The target is a portion of the cell division protein FtsK from Bacillaceae, a motor that moves chromosomal DNA as the cell divides. The site of interest is a largely helical surface, rich in acidic side chains, together with the adjoining loops.

The target sequence is: MSDQYLSDEIAEKHYEEAKEFVIAMQAASVSMMQRRFRIGYMSAAKIIDCLEENGIIGPYEGSKPRKILIQK

The binder is a nanobody (VHH) of 125 residues, which starts as: QVQLVETGGGLVQTGGSLRLSCKASGRTSDIKAVGWFRQAPGKERDFVAKIVWRFDRITYADSVKGRFTISRDNASNMVYLLMNNLKPEDTAVYYCAAIDIGRAVFSRPKNYDYWGQGTQVTVSS

Predicted structure:
Amino acid sequence: MSDQYLSDEIAEKHYEEAKEFVIAMQAASVSMMQRRFRIGYMSAAKIIDCLEENGIIGPYEGSKPRKILIQK
Amino acid sequence: QVQLVETGGGLVQTGGSLRLSCKASGRTSDIKAVGWFRQAPGKERDFVAKIVWRFDRITYADSVKGRFTISRDNASNMVYLLMNNLKPEDTAVYYCAAIDIGRAVFSRPKNYDYWGQGTQVTVSS
Repeated sequence: MSDQYLSDEIAEKHYEEAKEFVIAMQAASVSMMQRRFRIGYMSAAKIIDCLEENGIIGPYEGSKPRKILIQK
Repeated sequence: QVQLVETGGGLVQTGGSLRLSCKASGRTSDIKAVGWFRQAPGKERDFVAKIVWRFDRITYADSVKGRFTISRDNASNMVYLLMNNLKPEDTAVYYCAAIDIGRAVFSRPKNYDYWGQGTQVTVSS
């Protein structure tokens, strides 16, 4: 199984919980996903990409935090 | 519902170029993303490229990065895949596919709701 397929599967598995977590915390980062789900960087980054693509969080803003597009 | 039709496939020599087109019709206002996938004989359907309507986010598979370009024309409901510097390994049936219901991962073929019929691309040596 390739690393890409594994990261996609891990992201699919955790997506709904990640979405709820980010909305509740009103914050999103790769490190938050790594700690919350005890997963590696690639899988956590994929979760963040998915949250952005689905309109839960805004795009990367450099040093600024990600905007959370859904309010609790 | 959404209907998708691919065109532009064919036979081309190594190093050549083709442009695939995907025409979307029906309830196209609900589309979240369009992806191109390909399937070679005896292989699984593999991700090639996607474009996500939110922020116009574009992603390529590593094997095609730098050679393929995905683009869209909102006015005509068209999505294009420009394929340059083609190799025999690129030989496959190419499919366009669309997501309109919230799946999480847009590089998985299982998550796409609508599929075109496919167009054959054959790259000869």

Residues are numbered sequentially along each chain, not by an antibody scheme. All structures and binding effects here come from prediction, and none from laboratory measurement. Each step makes one replacement in the current lead, the best design so far. At the outset that is the starting nanobody, which the model cannot place reliably on the target.

## Step 1: R108G

The predicted effect of R108G on binding is detrimental. It strips a long, positive side chain from CDR3 and loosens the backbone. Neither version has a dependable pose, so no particular contact can be blamed, and Arg108 stays.

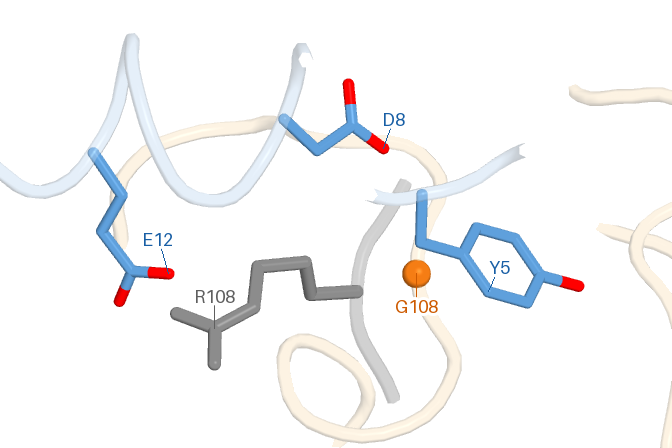
R108G near target Tyr5, Asp8 and Glu12, with the old side chain gray, the new one orange and target residues blue. Here and below, any dashes link polar atoms that lie close in one sampled model; the text counts only contacts that most of the models share.

## Step 2: N111Y

In this model, N111Y appears to leave the binder no better or worse at binding. Trading a small CDR3 amide for an aromatic ring leaves the placement just as uncertain, and the lead is unchanged.

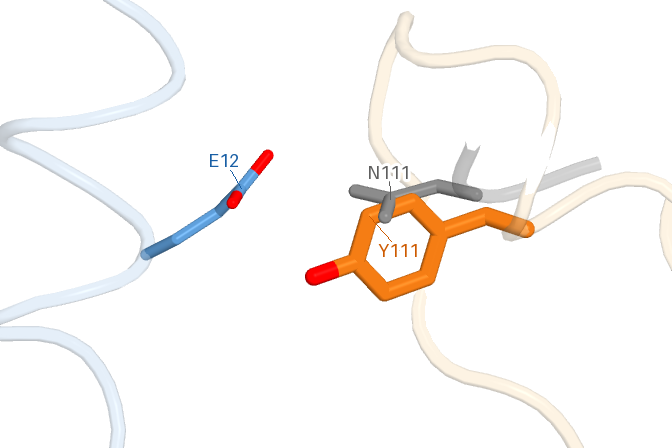
N111Y with target Glu12.

## Step 3: K50G

Basically, K50G pushes predicted binding downward. Removing a positive charge from CDR2 could be costly against an acidic surface, but without a settled pose that is only a guess. The binder keeps Lys50.

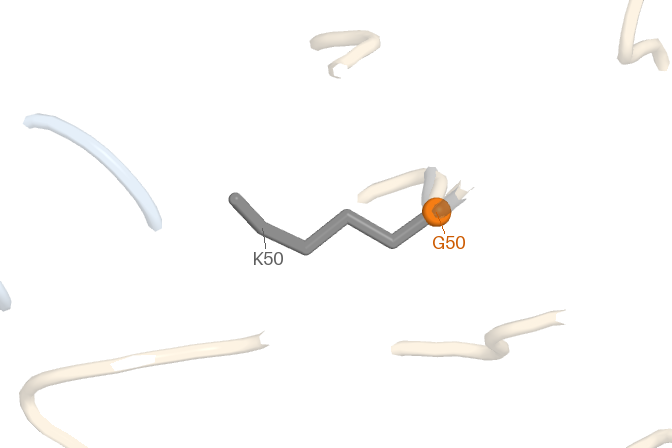
K50G, with the old binder laid onto the new pose and no target residue close enough to draw.

## Step 4: S107N

With S107N, the binder is expected to bind far more tightly. The complex now has a credible pose, in which Asn107 of CDR3 hydrogen bonds to target Asp8. An amide reaches farther than a serine hydroxyl and is a good donor to a carboxylate, which may help fix the loop in place. This design becomes the current lead.

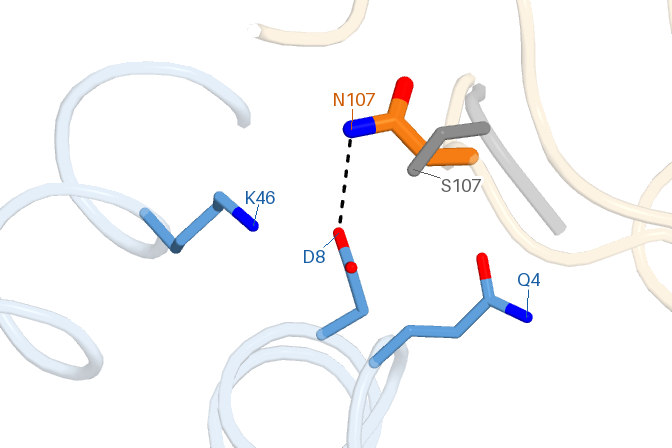
S107N with target Gln4, Asp8 and Lys46.

## Step 5: F55R

The modelled effect of F55R on binding is neutral. Phe55, in CDR2, has no persistent contact in the current lead, and arginine only grazes target Glu52 and Pro59.

The pose shifts, giving binder Arg54 a salt bridge to target Glu52 and the CDR3 backbone new hydrogen bonds to target Glu53 and Asn54. However, binder Lys50 loses its salt bridge to Glu53, and other CDR2 packing goes too. The trade seems to cancel out, and Phe55 remains.

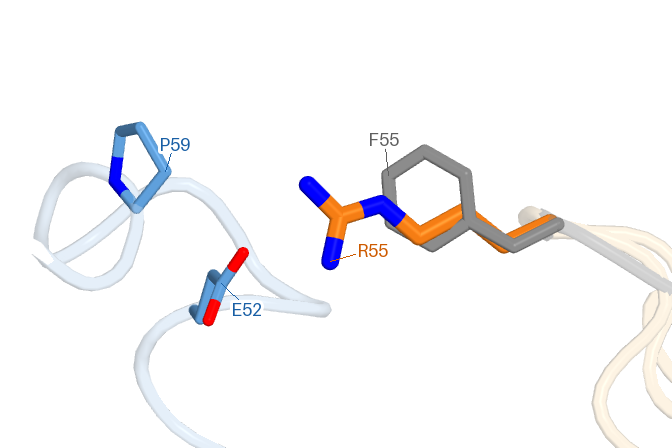
F55R with target Glu52 and Pro59, the old binder laid onto the new pose.

## Step 6: R54K

In this model, R54K appears to leave the binder worse at binding. Arg54 of CDR2 rests against target Gly55, whereas lysine hydrogen bonds to the backbone of target Glu52.

Again the pose moves and CDR3 gains backbone hydrogen bonds. This time the binder gives up both the Lys50 salt bridge to target Glu53 and the Arg57 salt bridge to target Glu52, which probably outweighs the gains. The lead stands.

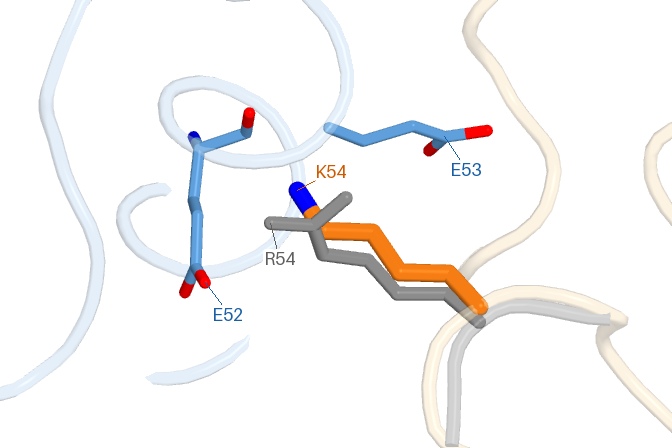
R54K with target Glu52 and Glu53.

## Step 7: V105P

V105P pushes predicted binding downward. Val105 of CDR3 lies against target Glu53 and Asn54 and makes a backbone hydrogen bond to the latter. Proline sits against target Cys50 and Glu53 instead, without that bond.

Despite some new contacts elsewhere, the hydrogen bonds from binder Thr59 to Glu53 and from binder Asn107 to target Asp8 also disappear. The ring may reseat the loop unfavorably, and valine is retained.

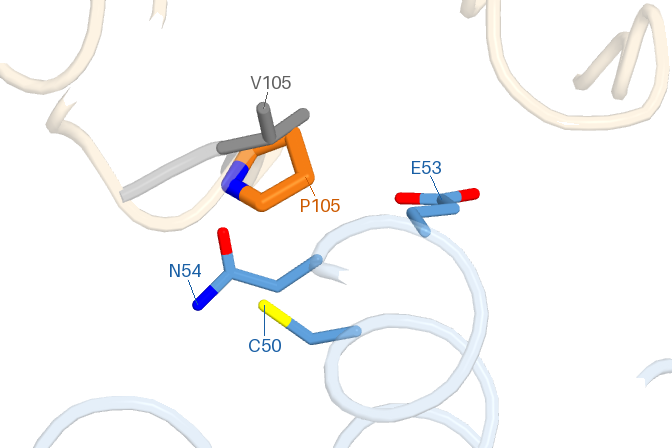
V105P with target Cys50, Glu53 and Asn54.

## Step 8: V105L

With V105L, the binder is expected to bind much less tightly. Leucine still touches target Glu53 and Asn54, yet the same hydrogen bonds vanish as with proline, and binder Arg108 no longer lies against target Glu12. Being hydrophobic is apparently not enough here: valine's compact, branched shape seems to set the loop where its neighbors can reach their partners. Val105 stays.

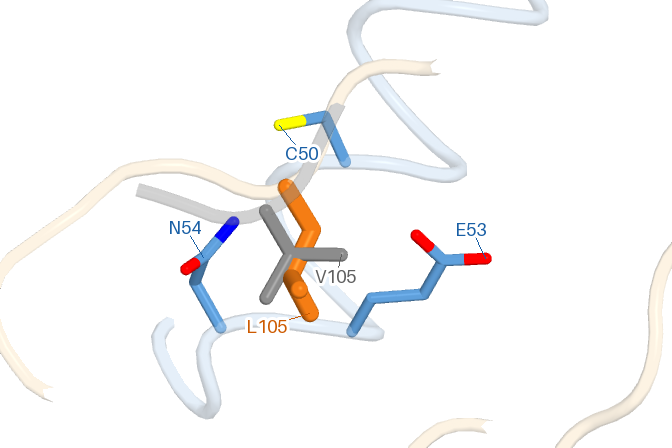
V105L with target Cys50, Glu53 and Asn54.

## Step 9: R108N

The computed effect of R108N on binding is unfavorable. In the current lead, Arg108 stretches across target Tyr5, Asp8, Glu9 and Glu12, forming a salt bridge with Glu12. Asparagine keeps the Tyr5 contact and makes a backbone hydrogen bond with Asp8, but appears too short to cover the glutamates and has no charge to offer them. Binder Thr59 and Asn107 lose their hydrogen bonds as well, and the replacement is dropped.

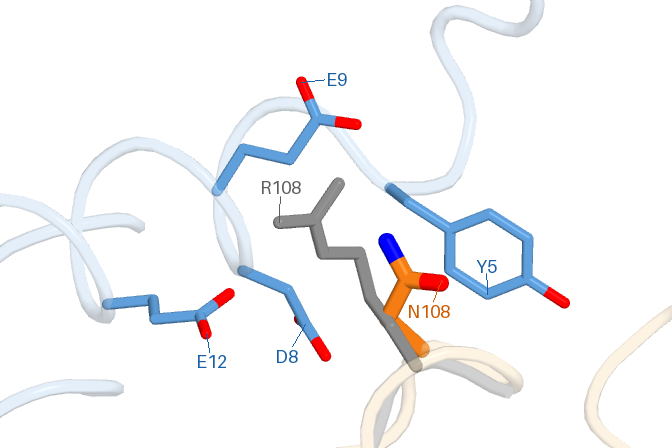
R108N with target Tyr5, Asp8, Glu9 and Glu12.

## Step 10: F106E

In this model, F106E appears to leave the binder far worse at binding. Phe106 of CDR3 nestles against target Glu12, Tyr15 and Cys50, and with glutamate there the complex has no reliable pose. Putting a carboxylate beside Glu12 while removing a broad nonpolar surface plausibly accounts for this. The lead keeps its phenylalanine.

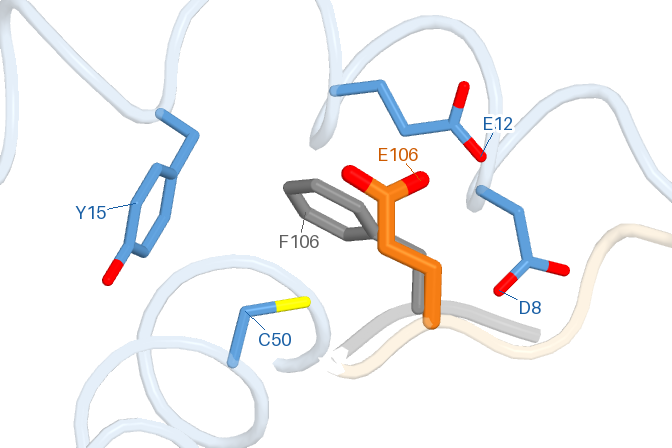
F106E with target Asp8, Glu12, Tyr15 and Cys50, the variant laid onto the earlier design's pose.

## Step 11: R108Y

R108Y pushes predicted binding sharply downward. Tyrosine covers target Tyr5, Asp8 and Glu9, as arginine does, but loses Glu12 and the salt bridge. Contacts also rearrange elsewhere, with binder Thr59 and Val105 letting go of target Glu53. Bulk seems a poor substitute for arginine's charged tip on this acidic patch, and the lead is unchanged.

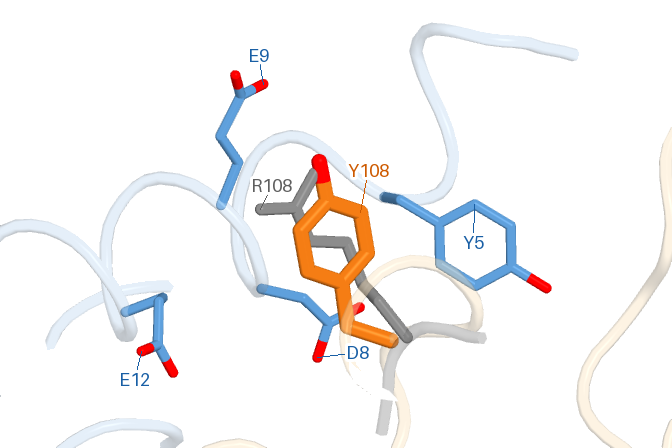
R108Y with target Tyr5, Asp8, Glu9 and Glu12.

## Step 12: R108K

With R108K, the binder is expected to bind far less tightly. Lysine preserves the charge, yet the model can no longer place the binder with confidence. The patch may therefore need the guanidinium group itself, which is flat and donates hydrogen bonds in several directions. Why lysine fares worse than asparagine is unclear. Arg108 is kept.

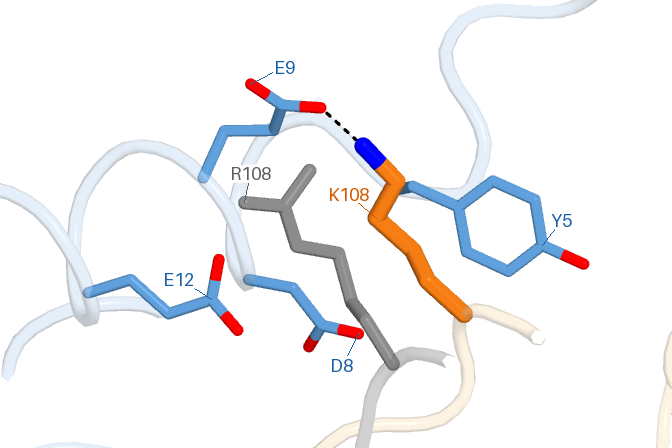
R108K with target Tyr5, Asp8, Glu9 and Glu12.

## Step 13: F106L

The predicted effect of F106L on binding is strongly detrimental. Leucine still meets target Glu12 and Cys50 but misses Tyr15. Binder Arg108 loses its packing against target Tyr5 and Glu12, and framework Asp46 loses its hydrogen bond to target Gln4. A new salt bridge from binder Lys110 to Glu12 does not compensate. The aromatic ring seems to support the surrounding interface, and it stays.

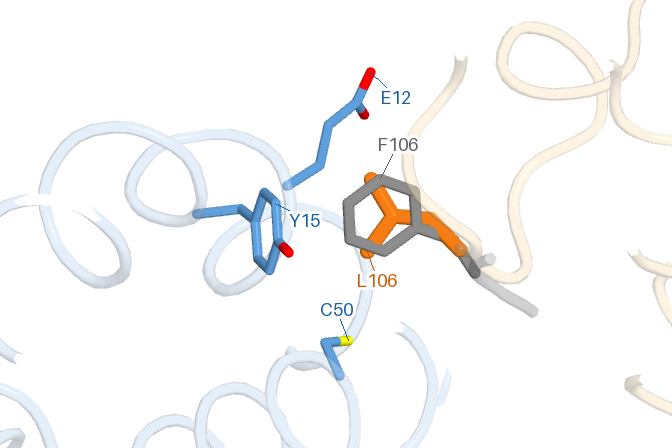
F106L with target Glu12, Tyr15 and Cys50.

## Step 14: R54L

In this model, R54L appears to leave the binder better at binding. Where arginine leans on target Gly55, leucine only brushes the stretch from target Glu52 to Gly55.

The notable change is next door: binder Phe55 now settles against target Glu52, Gly58 and Pro59, although binder Arg108 gives up some packing against target Glu12. A shorter, uncharged residue, unlike arginine or lysine, may let CDR2 bring that ring onto the target loop. This design becomes the current lead, carrying both S107N and R54L.

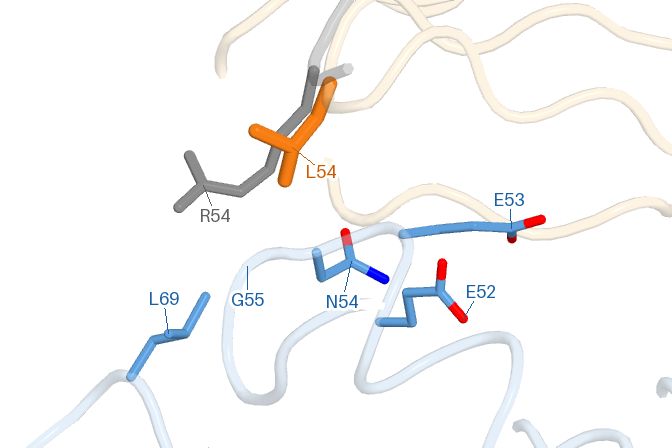
R54L with target Glu52, Glu53, Asn54, Gly55 and Leu69.

## Step 15: K32H

Basically, K32H pushes modelled binding downward. Lys32 of CDR1 only skims target Asn54, and histidine is similarly marginal beside target Glu53 and Asn54. Binder Phe55 loses its contact with target Gly58, and a positive charge near an acidic surface is largely gone. Either could contribute, though such light contacts explain little. Lys32 remains.

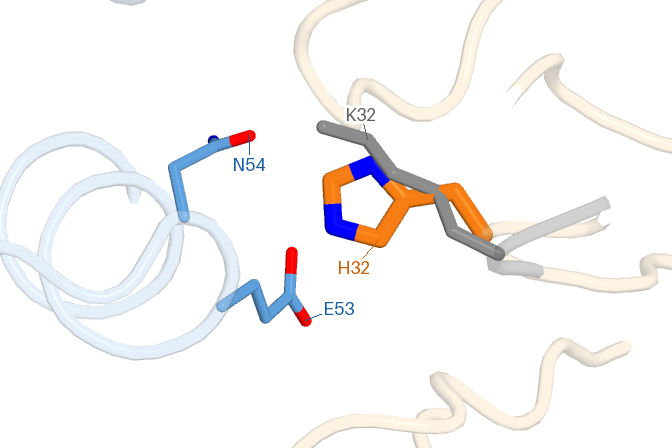
K32H with target Glu53 and Asn54.

## Step 16: F106I

With F106I, the binder is expected to bind less tightly. Isoleucine holds none of phenylalanine's contacts with target Glu12, Tyr15 and Cys50. Binder Lys32 gains a hydrogen bond to target Asn54, while binder Thr59 loses its bond to target Glu53. An aliphatic side chain again seems unable to replace the ring, though the contacts do not explain why the penalty is milder than leucine's. The lead stands.

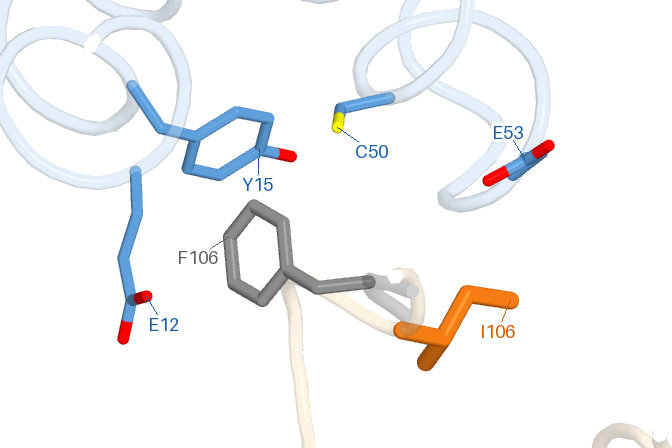
F106I with target Glu12, Tyr15, Cys50 and Glu53.

## Step 17: N111P

The computed effect of N111P on binding is severely detrimental. Asn111 has only a glancing contact with target Glu12, yet proline leaves the complex without a dependable pose. Since tyrosine was tolerated here, albeit in the starting design, the likelier cause is proline's constraint on the CDR3 backbone. Asn111 is retained.

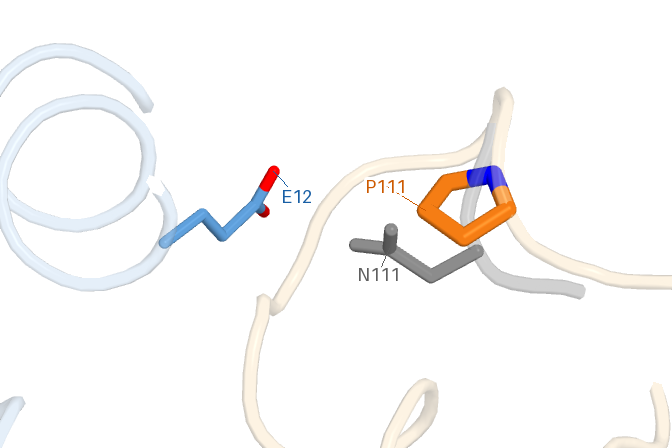
N111P with target Glu12, the variant laid onto the earlier design's pose.

## Step 18: F106L

In this model, F106L, now made alongside R54L, appears to leave the binder far worse at binding. As before, leucine touches target Glu12 and Cys50 but not Tyr15. Seeing the same loss in a different lead strengthens the inference that the ring's reach to Tyr15 matters. Phe106 stays.

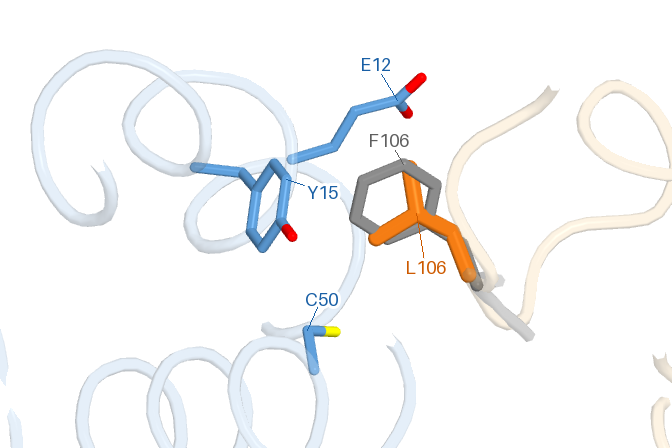
F106L with target Glu12, Tyr15 and Cys50.

## What this target wants

The best design overall comes from step 14 and carries R54L and S107N. It is predicted to bind far better than the start, with moderate confidence in the modelled interface.

Its sequence is: QVQLVETGGGLVQTGGSLRLSCKASGRTSDIKAVGWFRQAPGKERDFVAKIVWLFDRITYADSVKGRFTISRDNASNMVYLLMNNLKPEDTAVYYCAAIDIGRAVFNRPKNYDYWGQGTQVTVSS

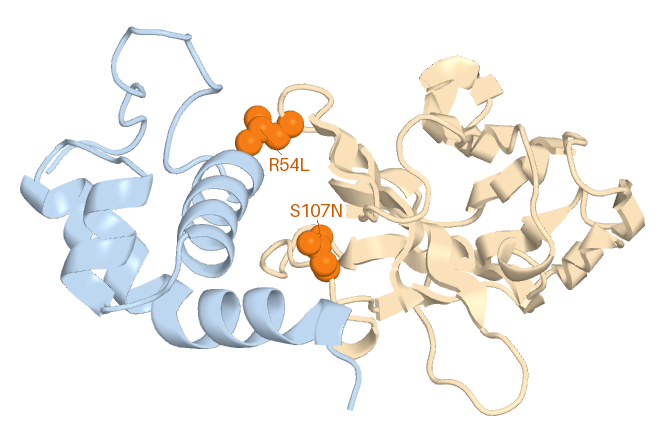
The whole final complex, with the target pale blue, the binder pale orange and the side chains that differ from the start as orange spheres.

The predictions favor a precisely shaped CDR3. That means valine at 105 against target Glu53 and Asn54, phenylalanine at 106 against target Glu12, Tyr15 and Cys50, and asparagine at 107 bonding to target Asp8. At 108 they favor arginine, which in the final model forms salt bridges with target Glu9 and Glu12.

In CDR2, they favor positive charge where it meets carboxylates: binder Lys50 pairs with target Glu53, and binder Arg57 with target Asp49, Glu52 and Glu53, while binder Thr59 adds a hydrogen bond to Glu53. Between them, leucine is preferred at 54, apparently helping binder Phe55 lie against target Gly58, Pro59 and Leu69. Framework residues 44 to 47 hold the target's N-terminal segment at Ser2, Gln4 and Tyr5, though no step probes them directly.

The predictions argue against acidic or aliphatic residues at binder position 106, proline at 105 or 111, and removing the lysines at 32 or 50. They also warn against trusting conservative replacements: lysine for arginine at 54 or 108, and leucine for valine at 105, all weaken predicted binding. Acidic as this surface is, it seems to reward shape and placement as much as charge.